Interviewer: The target is the RelE/StbE family mRNA interferase toxin of a type II toxin-antitoxin system from Mergibacter septicus: MKNESNKVQNYVLSKRFKKDITNLSKSHPEILISKRFTEVFNLLINGKPLPEIYKDHALSGNMQGIRDCHIYNDLILLYEIKEDVISFIRLGSHSELFD

The starting antibody Fv, numbered sequentially along its heavy (H:) and light (L:) chains, is: VH: QVQLQQSGADLVRPGASVKLSCTASGFTFTKSYMHWVKQRPEQGLEWIGRIYPKNGDTKYAPKFQDKATLTADTSSNTAYLQLSSLTSEDTAVYYCGRDDDEISWGQGTTLTVSS VL: DIVMTQSQKLMSTSVGDRVSITCKASQIVSFLLAWYQQKPGQSPKPLIYLVTQRATGVPDRFTGSGSGTDFTLTINNVQSDDLADYFCLQRLSGSLTFGAGTKLELK

Folding the sequences together gives this model.
Amino acid sequence: MKNESNKVQNYVLSKRFKKDITNLSKSHPEILISKRFTEVFNLLINGKPLPEIYKDHALSGNMQGIRDCHIYNDLILLYEIKEDVISFIRLGSHSELFD
Amino acid sequence: QVQLQQSGADLVRPGASVKLSCTASGFTFTKSYMHWVKQRPEQGLEWIGRIYPKNGDTKYAPKFQDKATLTADTSSNTAYLQLSSLTSEDTAVYYCGRDDDEISWGQGTTLTVSS
Amino acid sequence: DIVMTQSQKLMSTSVGDRVSITCKASQIVSFLLAWYQQKPGQSPKPLIYLVTQRATGVPDRFTGSGSGTDFTLTINNVQSDDLADYFCLQRLSGSLTFGAGTKLELK
Repeated sequence: MKNESNKVQNYVLSKRFKKDITNLSKSHPEILISKRFTEVFNLLINGKPLPEIYKDHALSGNMQGIRDCHIYNDLILLYEIKEDVISFIRLGSHSELFD
Repeated sequence: QVQLQQSGADLVRPGASVKLSCTASGFTFTKSYMHWVKQRPEQGLEWIGRIYPKNGDTKYAPKFQDKATLTADTSSNTAYLQLSSLTSEDTAVYYCGRDDDEISWGQGTTLTVSS
Repeated sequence: DIVMTQSQKLMSTSVGDRVSITCKASQIVSFLLAWYQQKPGQSPKPLIYLVTQRATGVPDRFTGSGSGTDFTLTINNVQSDDLADYFCLQRLSGSLTFGAGTKLELK
């Protein structure tokens, strides 16, 4: 019997990310069903690489270990991968996330 | 704590109209979407529509656009569902729900339409 | 509109078992999927929101999983108090879409 469940990474949502996604669902629910939004999360959860359009890159300095990708030009996802777990940290505009 | 207190059971005749109420406490009523759903044993849960109480903005499922009217009174923190031209198909339990991370439901109102 | 399909209408189980209830969306769904428990004569009670997050007061034997179009509610160590209807709920575009439900009963 094949076991193919190991292709899907475990993920956790930070407390702040839960608020970010809830707020987005109230203000711009159309984004949550958009192709770019659903694609980014499905690829990350399944351990697949992100296309270059999403500008995925590692942060440095006080955010060492955190990755930044651009779902849209003004919608940024901050996440971290440690071992087999993806932590979704923040979701928002550049100004909301970086001051 | 979030509470949604719905109006009591009602028995009405076909062709009449009814207005069901849902009084909210424990959250900022004007800043939460309020949903209404219909439940019949064989039909499961059906979404009727939602209202944003601050500005009265509504959205309805197509099936209910000519049947239901949603309103809200921000001075009394009460959402209303009006159902018109009642038939036996309107016999159901009706729930209001506050939309947040999860939906908090009222206790339900049983409506019986008896010919 | 998105259709939520629960192919299992009725499931029979025994106390202590592990049960998995499935829900399939007609389109890819992000995080706006929830699971609700409903006992006869009661309003729906939240179990899981955002696919995996337990609602307040829900024991950890209830877990949610899935992505894309396929979602699962798993009940470990089933108790007699778990006899209920279970349905998924999807909240996109400002509307609610319900699965038809899965009734869980004991043998």

Designer: Every structure here is a computed model, and every binding outcome is a prediction drawn from those models, not a measurement.

Interviewer: The first step is L:L92F, in CDR-L3. What happens?

Designer: Predicted affinity is about the same, so the starting design remains the parent sequence, the one each step builds on. An aromatic ring replaces a branched aliphatic side chain, but neither antibody has a reliable placement on the target, so there are no contacts to compare.

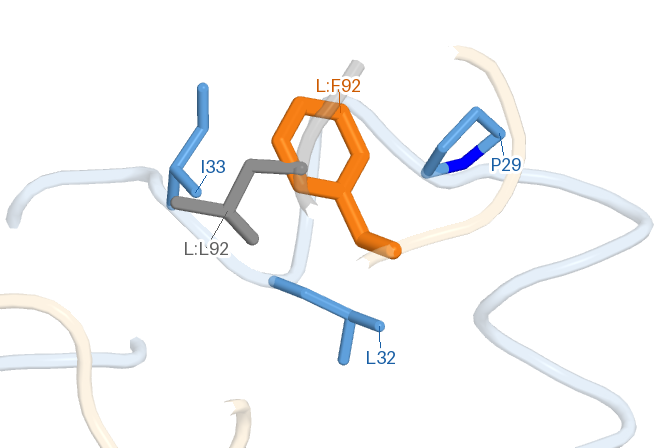
L:L92F is shown near target Pro29, Leu32 and Ile33, with the old side chain gray, the new one orange and target residues blue. In every panel, a dashed line is a polar contact in that particular model; the text follows the consensus of the predictions, so the two can differ.

Interviewer: What about H:Y33E in CDR-H1 together with L:V51W in CDR-L2?

Designer: Predicted affinity hardly moves, and neither is kept. One trades a ring for a negative charge and the other adds a bulky indole, yet the binding mode stays unresolved.

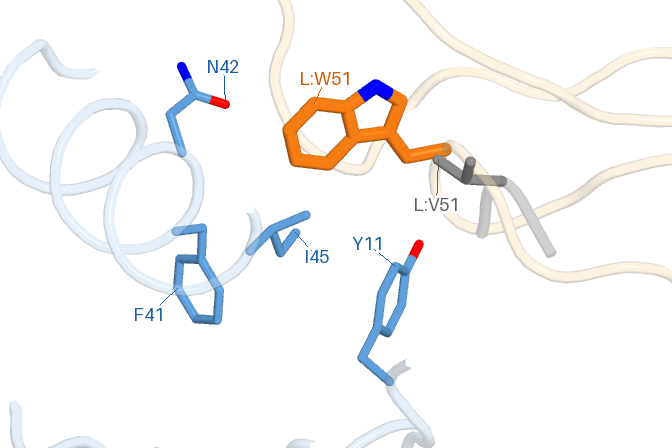
L:V51W is shown with target Tyr11, Phe41, Asn42 and Ile45.

Interviewer: And L:L92M?

Designer: It leaves predicted affinity essentially unchanged. Methionine is hydrophobic like leucine, though more flexible, and the model still finds no dependable fit. Leucine stays.

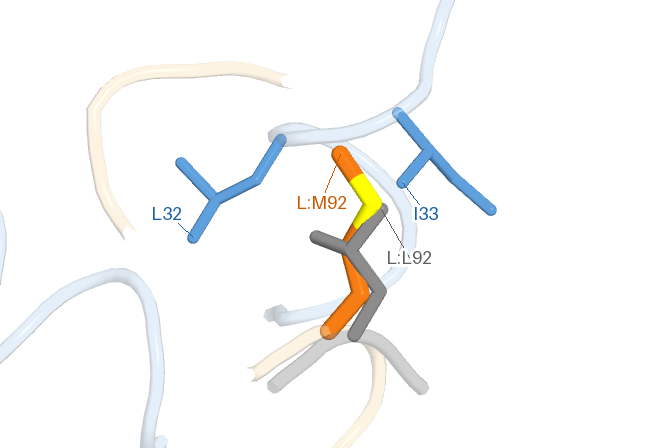
L:L92M appears beside target Leu32 and Ile33.

Interviewer: How does H:D100T in CDR-H3 fare alongside L:S93H in CDR-L3?

Designer: Predicted affinity is roughly level with that of the parent sequence, which stands. The pair removes a charge and adds an imidazole ring without settling where the antibody sits.

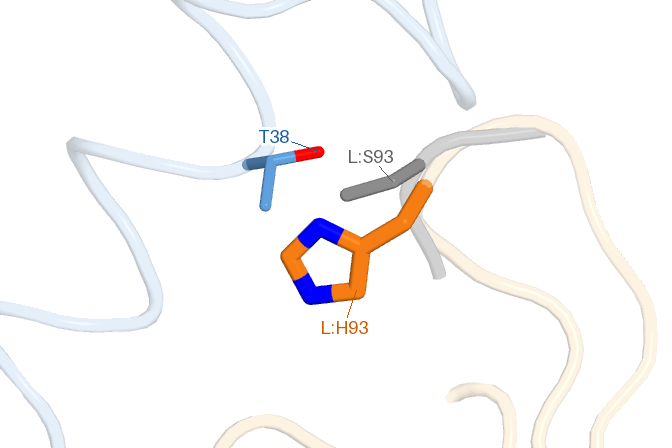
L:S93H is shown near target Thr38, with the old binder overlaid on the new pose.

Interviewer: What comes of H:D100F with L:F31Y, in CDR-L1?

Designer: Predicted affinity falls, and both are dropped. The heavy chain swaps an acid for an aromatic ring, while the light-chain ring gains a hydroxyl. Without a trustworthy structure before or after, I can't explain the loss or assign it to either substitution.

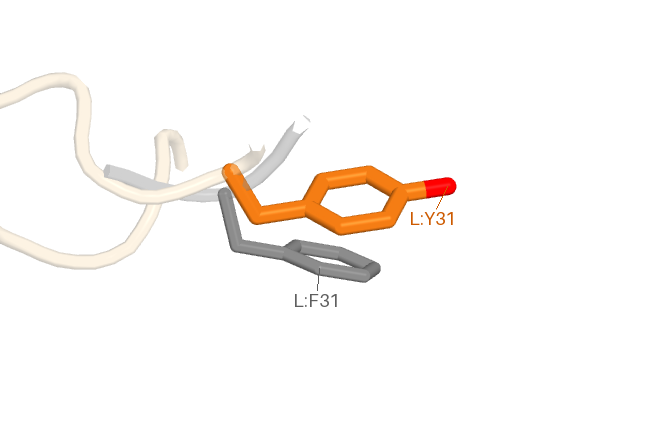
L:F31Y is shown with the old binder overlaid on the new pose and no target residue close enough to draw.

Interviewer: What does L:L92I do?

Designer: There is no appreciable change in predicted affinity, so leucine remains. Moving the branch closer to the backbone leaves the placement as uncertain as phenylalanine and methionine do.

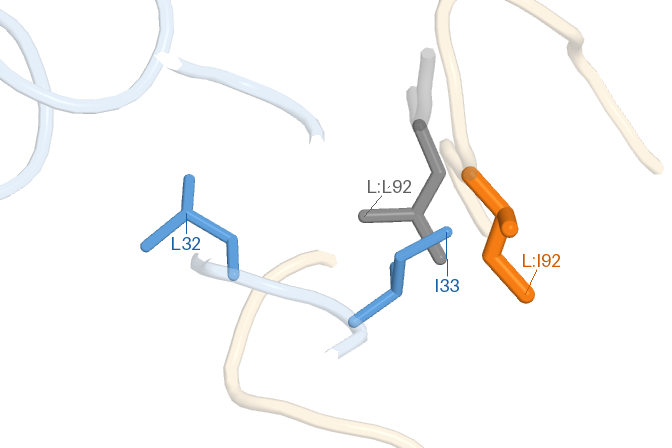
L:L92I is drawn with target Leu32 and Ile33.

Interviewer: Next is H:D101E, in CDR-H3.

Designer: Predicted affinity rises, and this becomes the parent sequence. The complex now has a credible arrangement, in which H:Glu101 rests against Thr22 on a target helix. Glutamate keeps aspartate's charge and adds a methylene, so the extra reach may be what helps, although there are no reliable aspartate contacts for comparison.

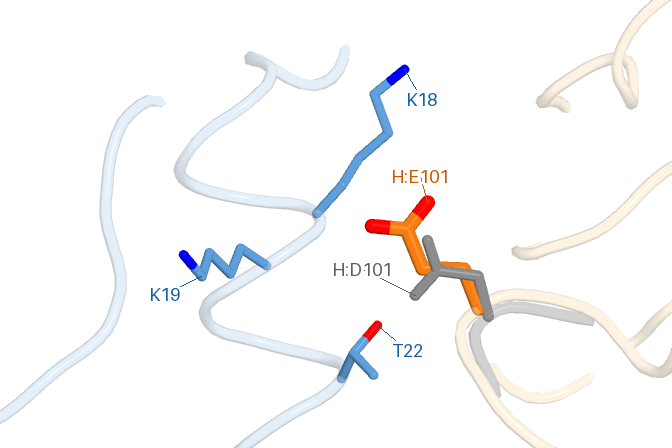
H:D101E is shown with target Lys18, Lys19 and Thr22.

Interviewer: How about H:Y33R?

Designer: Predicted affinity is lower, so tyrosine is retained. In the parent sequence, H:Tyr33 lies against target Lys26, whereas with arginine the antibody's placement becomes uncertain. A ring can cradle lysine's hydrocarbon stem, and replacing it with a positive charge plausibly introduces repulsion.

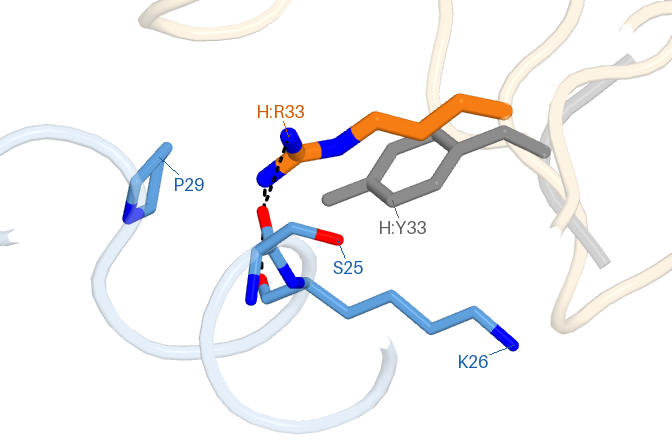
H:Y33R appears with target Ser25, Lys26 and Pro29.

Interviewer: And L:L50Y, in CDR-L2?

Designer: Here predicted affinity falls, and the substitution is discarded. L:Leu50 nestles between target Leu13, on a strand, and Lys18 and Ile21, on a helix. The tyrosine variant has no well-defined binding mode, perhaps because its larger, polar-tipped ring cannot fit that space.

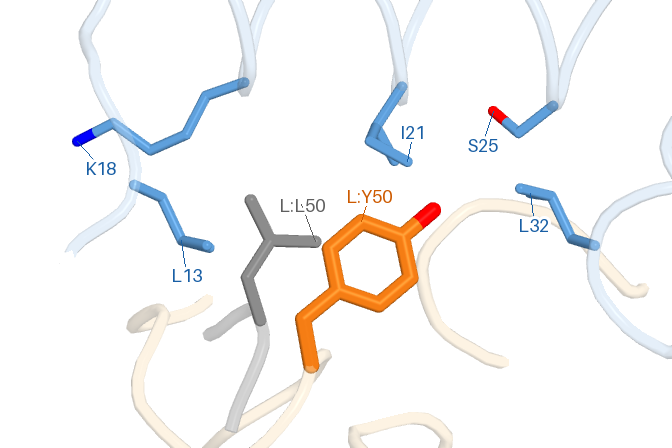
L:L50Y is shown among target Leu13, Lys18, Ile21, Ser25 and Leu32.

Interviewer: What if H:Y33W is combined with H:E101D?

Designer: The pair gives lower predicted affinity and is not carried forward. H:Tyr33 meets target Lys26 and H:Glu101 meets target Thr22 in the parent sequence, but the variant cannot be placed reliably. Restoring aspartate undoes the earlier favorable substitution, which probably contributes. The tryptophan's own effect can't be separated out.

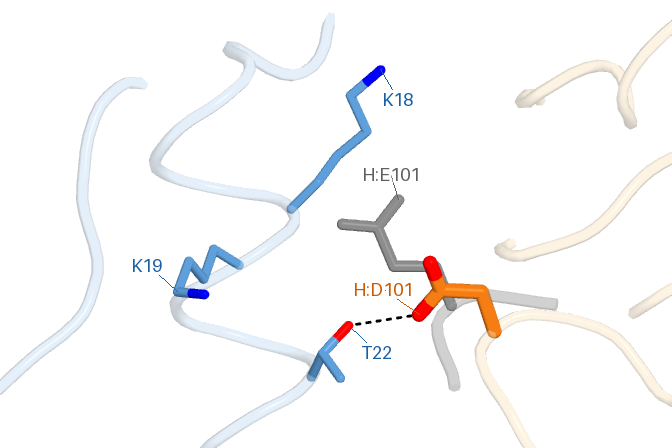
H:E101D is drawn with target Lys18, Lys19 and Thr22.

Interviewer: What is the result of L:T52I, in CDR-L2?

Designer: Predicted affinity is higher, and isoleucine joins the parent sequence. Threonine touches target Tyr11, while isoleucine reaches both Tyr11 and Leu13 along the strand. Exchanging a hydroxyl for more hydrocarbon likely suits this hydrophobic patch. The gain comes even though H:Tyr33 loses contact with target Lys26, and L:Gln53 with target Leu13.

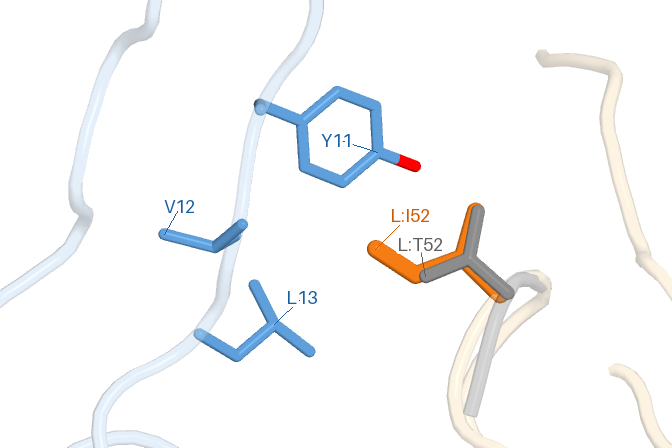
L:T52I is shown beside target Tyr11, Val12 and Leu13.

Interviewer: In the same loop, what about L:L50I?

Designer: Predicted affinity falls sharply, so leucine stays. Isoleucine still meets target Leu13 and Lys18 but no longer reaches Ile21, and L:Phe31 loses its contact with target Phe37. Since leucine and isoleucine are isomers, shape is the likely cause: leucine branches farther from the backbone and may fill this site better.

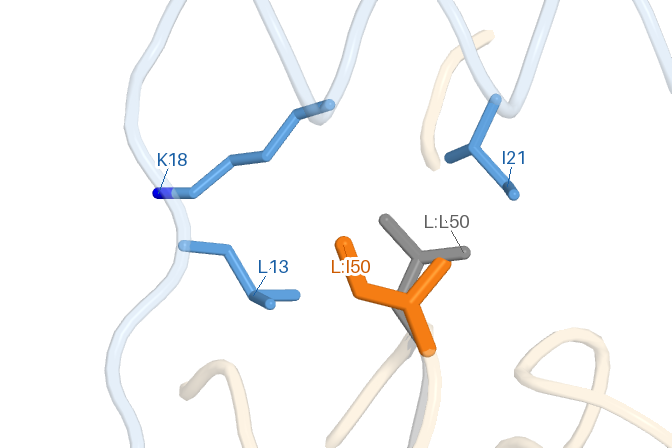
L:L50I appears with target Leu13, Lys18 and Ile21.

Interviewer: The next step pairs L:Y49N, in the framework, with L:L50E.

Designer: Predicted affinity is lower, and neither is kept. L:Tyr49 only grazes target Lys18, and asparagine makes no consistent contact. L:Glu50 keeps target Leu13 and Lys18 but loses Ile21, with no salt bridge to the lysine. Elsewhere, L:Leu92 gains target Leu32, while L:Phe31 loses target Phe37 and L:Ile52 loses target Leu13. A charge in a largely hydrophobic site may be costly, though either substitution could contribute.

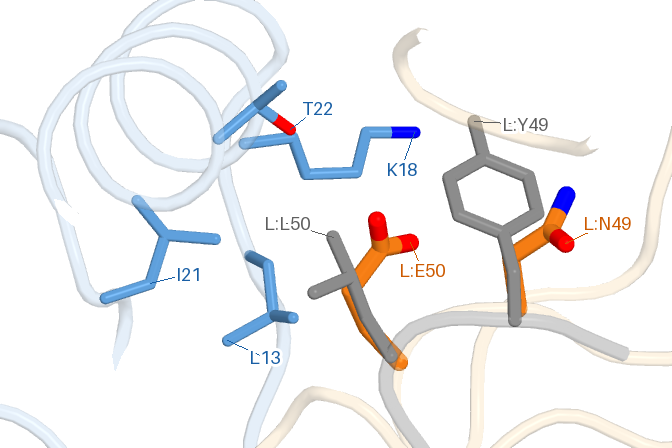
L:L50E and L:Y49N are shown with target Leu13, Lys18, Ile21 and Thr22.

Interviewer: How do L:S30H and L:F31Y fare together in CDR-L1?

Designer: Predicted affinity is far lower, and the parent sequence stands. L:Ser30 sits against target Leu32 and hydrogen-bonds to its backbone, while L:Phe31 lies among target Tyr11, Ile21, Phe37 and Phe41. After the substitutions, no convincing placement remains. Histidine may be too bulky to preserve the hydrogen bond, and tyrosine may push a hydroxyl into nonpolar surroundings. Both steps containing L:F31Y lose ground, but neither isolates it.

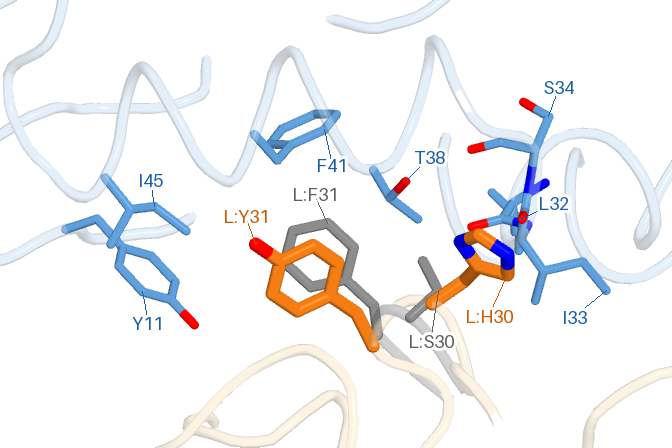
L:F31Y and L:S30H are overlaid on the earlier design's pose, near target residues including Tyr11, Leu32, Ile33 and Phe41.

Interviewer: What happens with L:V51I and L:Q53E, in CDR-L2?

Designer: Predicted affinity rises, and both enter the parent sequence. L:Ile51 only brushes target Tyr11, as valine does. L:Gln53 lies against target Lys18 and hydrogen-bonds to it, and the similarly sized glutamate keeps that packing while forming a salt bridge. The backbone of L:Gly66 also gains a hydrogen bond to target Tyr11. Charge pairing is a plausible explanation, but the gain can only be credited to the two substitutions together.

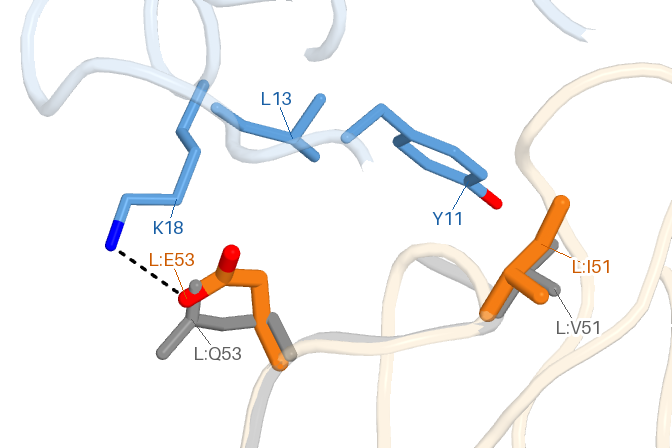
L:Q53E and L:V51I are drawn with target Tyr11, Leu13 and Lys18.

Interviewer: And L:S93F, in CDR-L3?

Designer: Predicted affinity is much higher, and phenylalanine is kept. Serine scarcely reaches target Pro29, whereas the ring spreads across Pro29, Glu30 and Ile33 on a helical stretch of the target. Covering that surface seems to outweigh the contacts lost elsewhere: L:Ile28 with target Thr38, L:Ser30 with target Phe37, and L:Leu32 with target Leu32.

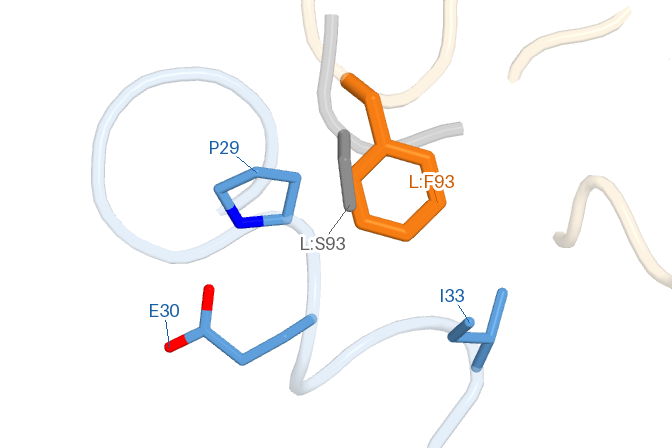
L:S93F is shown with target Pro29, Glu30 and Ile33.

Interviewer: Which design is best overall?

Designer: The one carrying H:D101E, L:V51I, L:T52I, L:Q53E and L:S93F. Its predicted affinity is far higher than the starting design's, and its interface is modeled with confidence. Its sequence is: VH: QVQLQQSGADLVRPGASVKLSCTASGFTFTKSYMHWVKQRPEQGLEWIGRIYPKNGDTKYAPKFQDKATLTADTSSNTAYLQLSSLTSEDTAVYYCGRDDEEISWGQGTTLTVSS VL: DIVMTQSQKLMSTSVGDRVSITCKASQIVSFLLAWYQQKPGQSPKPLIYLIIERATGVPDRFTGSGSGTDFTLTINNVQSDDLADYFCLQRLFGSLTFGAGTKLELK

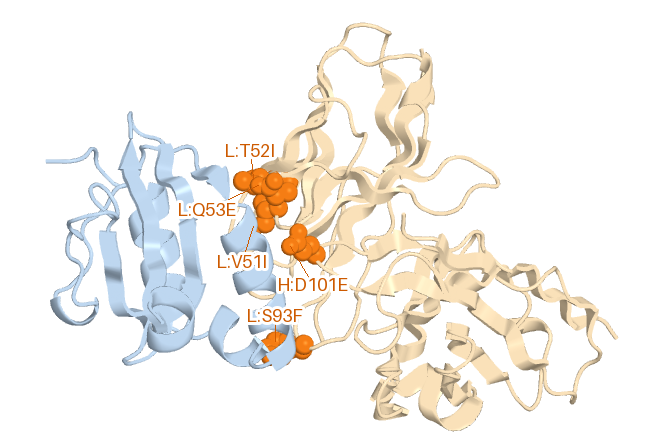
The whole final complex is shown with the target pale blue, the binder pale orange and the side chains that differ from the start as orange spheres.

Interviewer: So what does this target want from a binder?

Designer: The predictions favor a closely fitted hydrophobic surface, supplied mostly by the light chain. In the final model, L:Phe31 sits among target Phe17, Ile21, Phe37 and Phe41, and L:Leu50 fits against target Leu13, Lys18 and Ile21. On the strand, the aliphatic L:Ile52 covers target Tyr11 through Leu13. The target's helical patch from Pro29 to Ile33 takes the aromatic L:Phe93, supported by L:Leu92 and L:Ile28, while L:Leu32 meets target Ser25.

Around that, they favor well-placed polar groups: a small L:Ser30 bonding to the backbone of target Leu32, an acidic L:Glu53 pairing with target Lys18, and the longer acid H:Glu101 lying against target Lys18 and Thr22. The backbone of H:Asp99 adds a hydrogen bond to target Lys26.

They argue against replacing L:Leu50 with a bulky ring or even isoleucine, and against arginine in place of H:Tyr33. Less certainly, because the evidence comes from paired substitutions, they also disfavor putting a charge at L:Leu50, enlarging L:Ser30 or adding a hydroxyl to L:Phe31.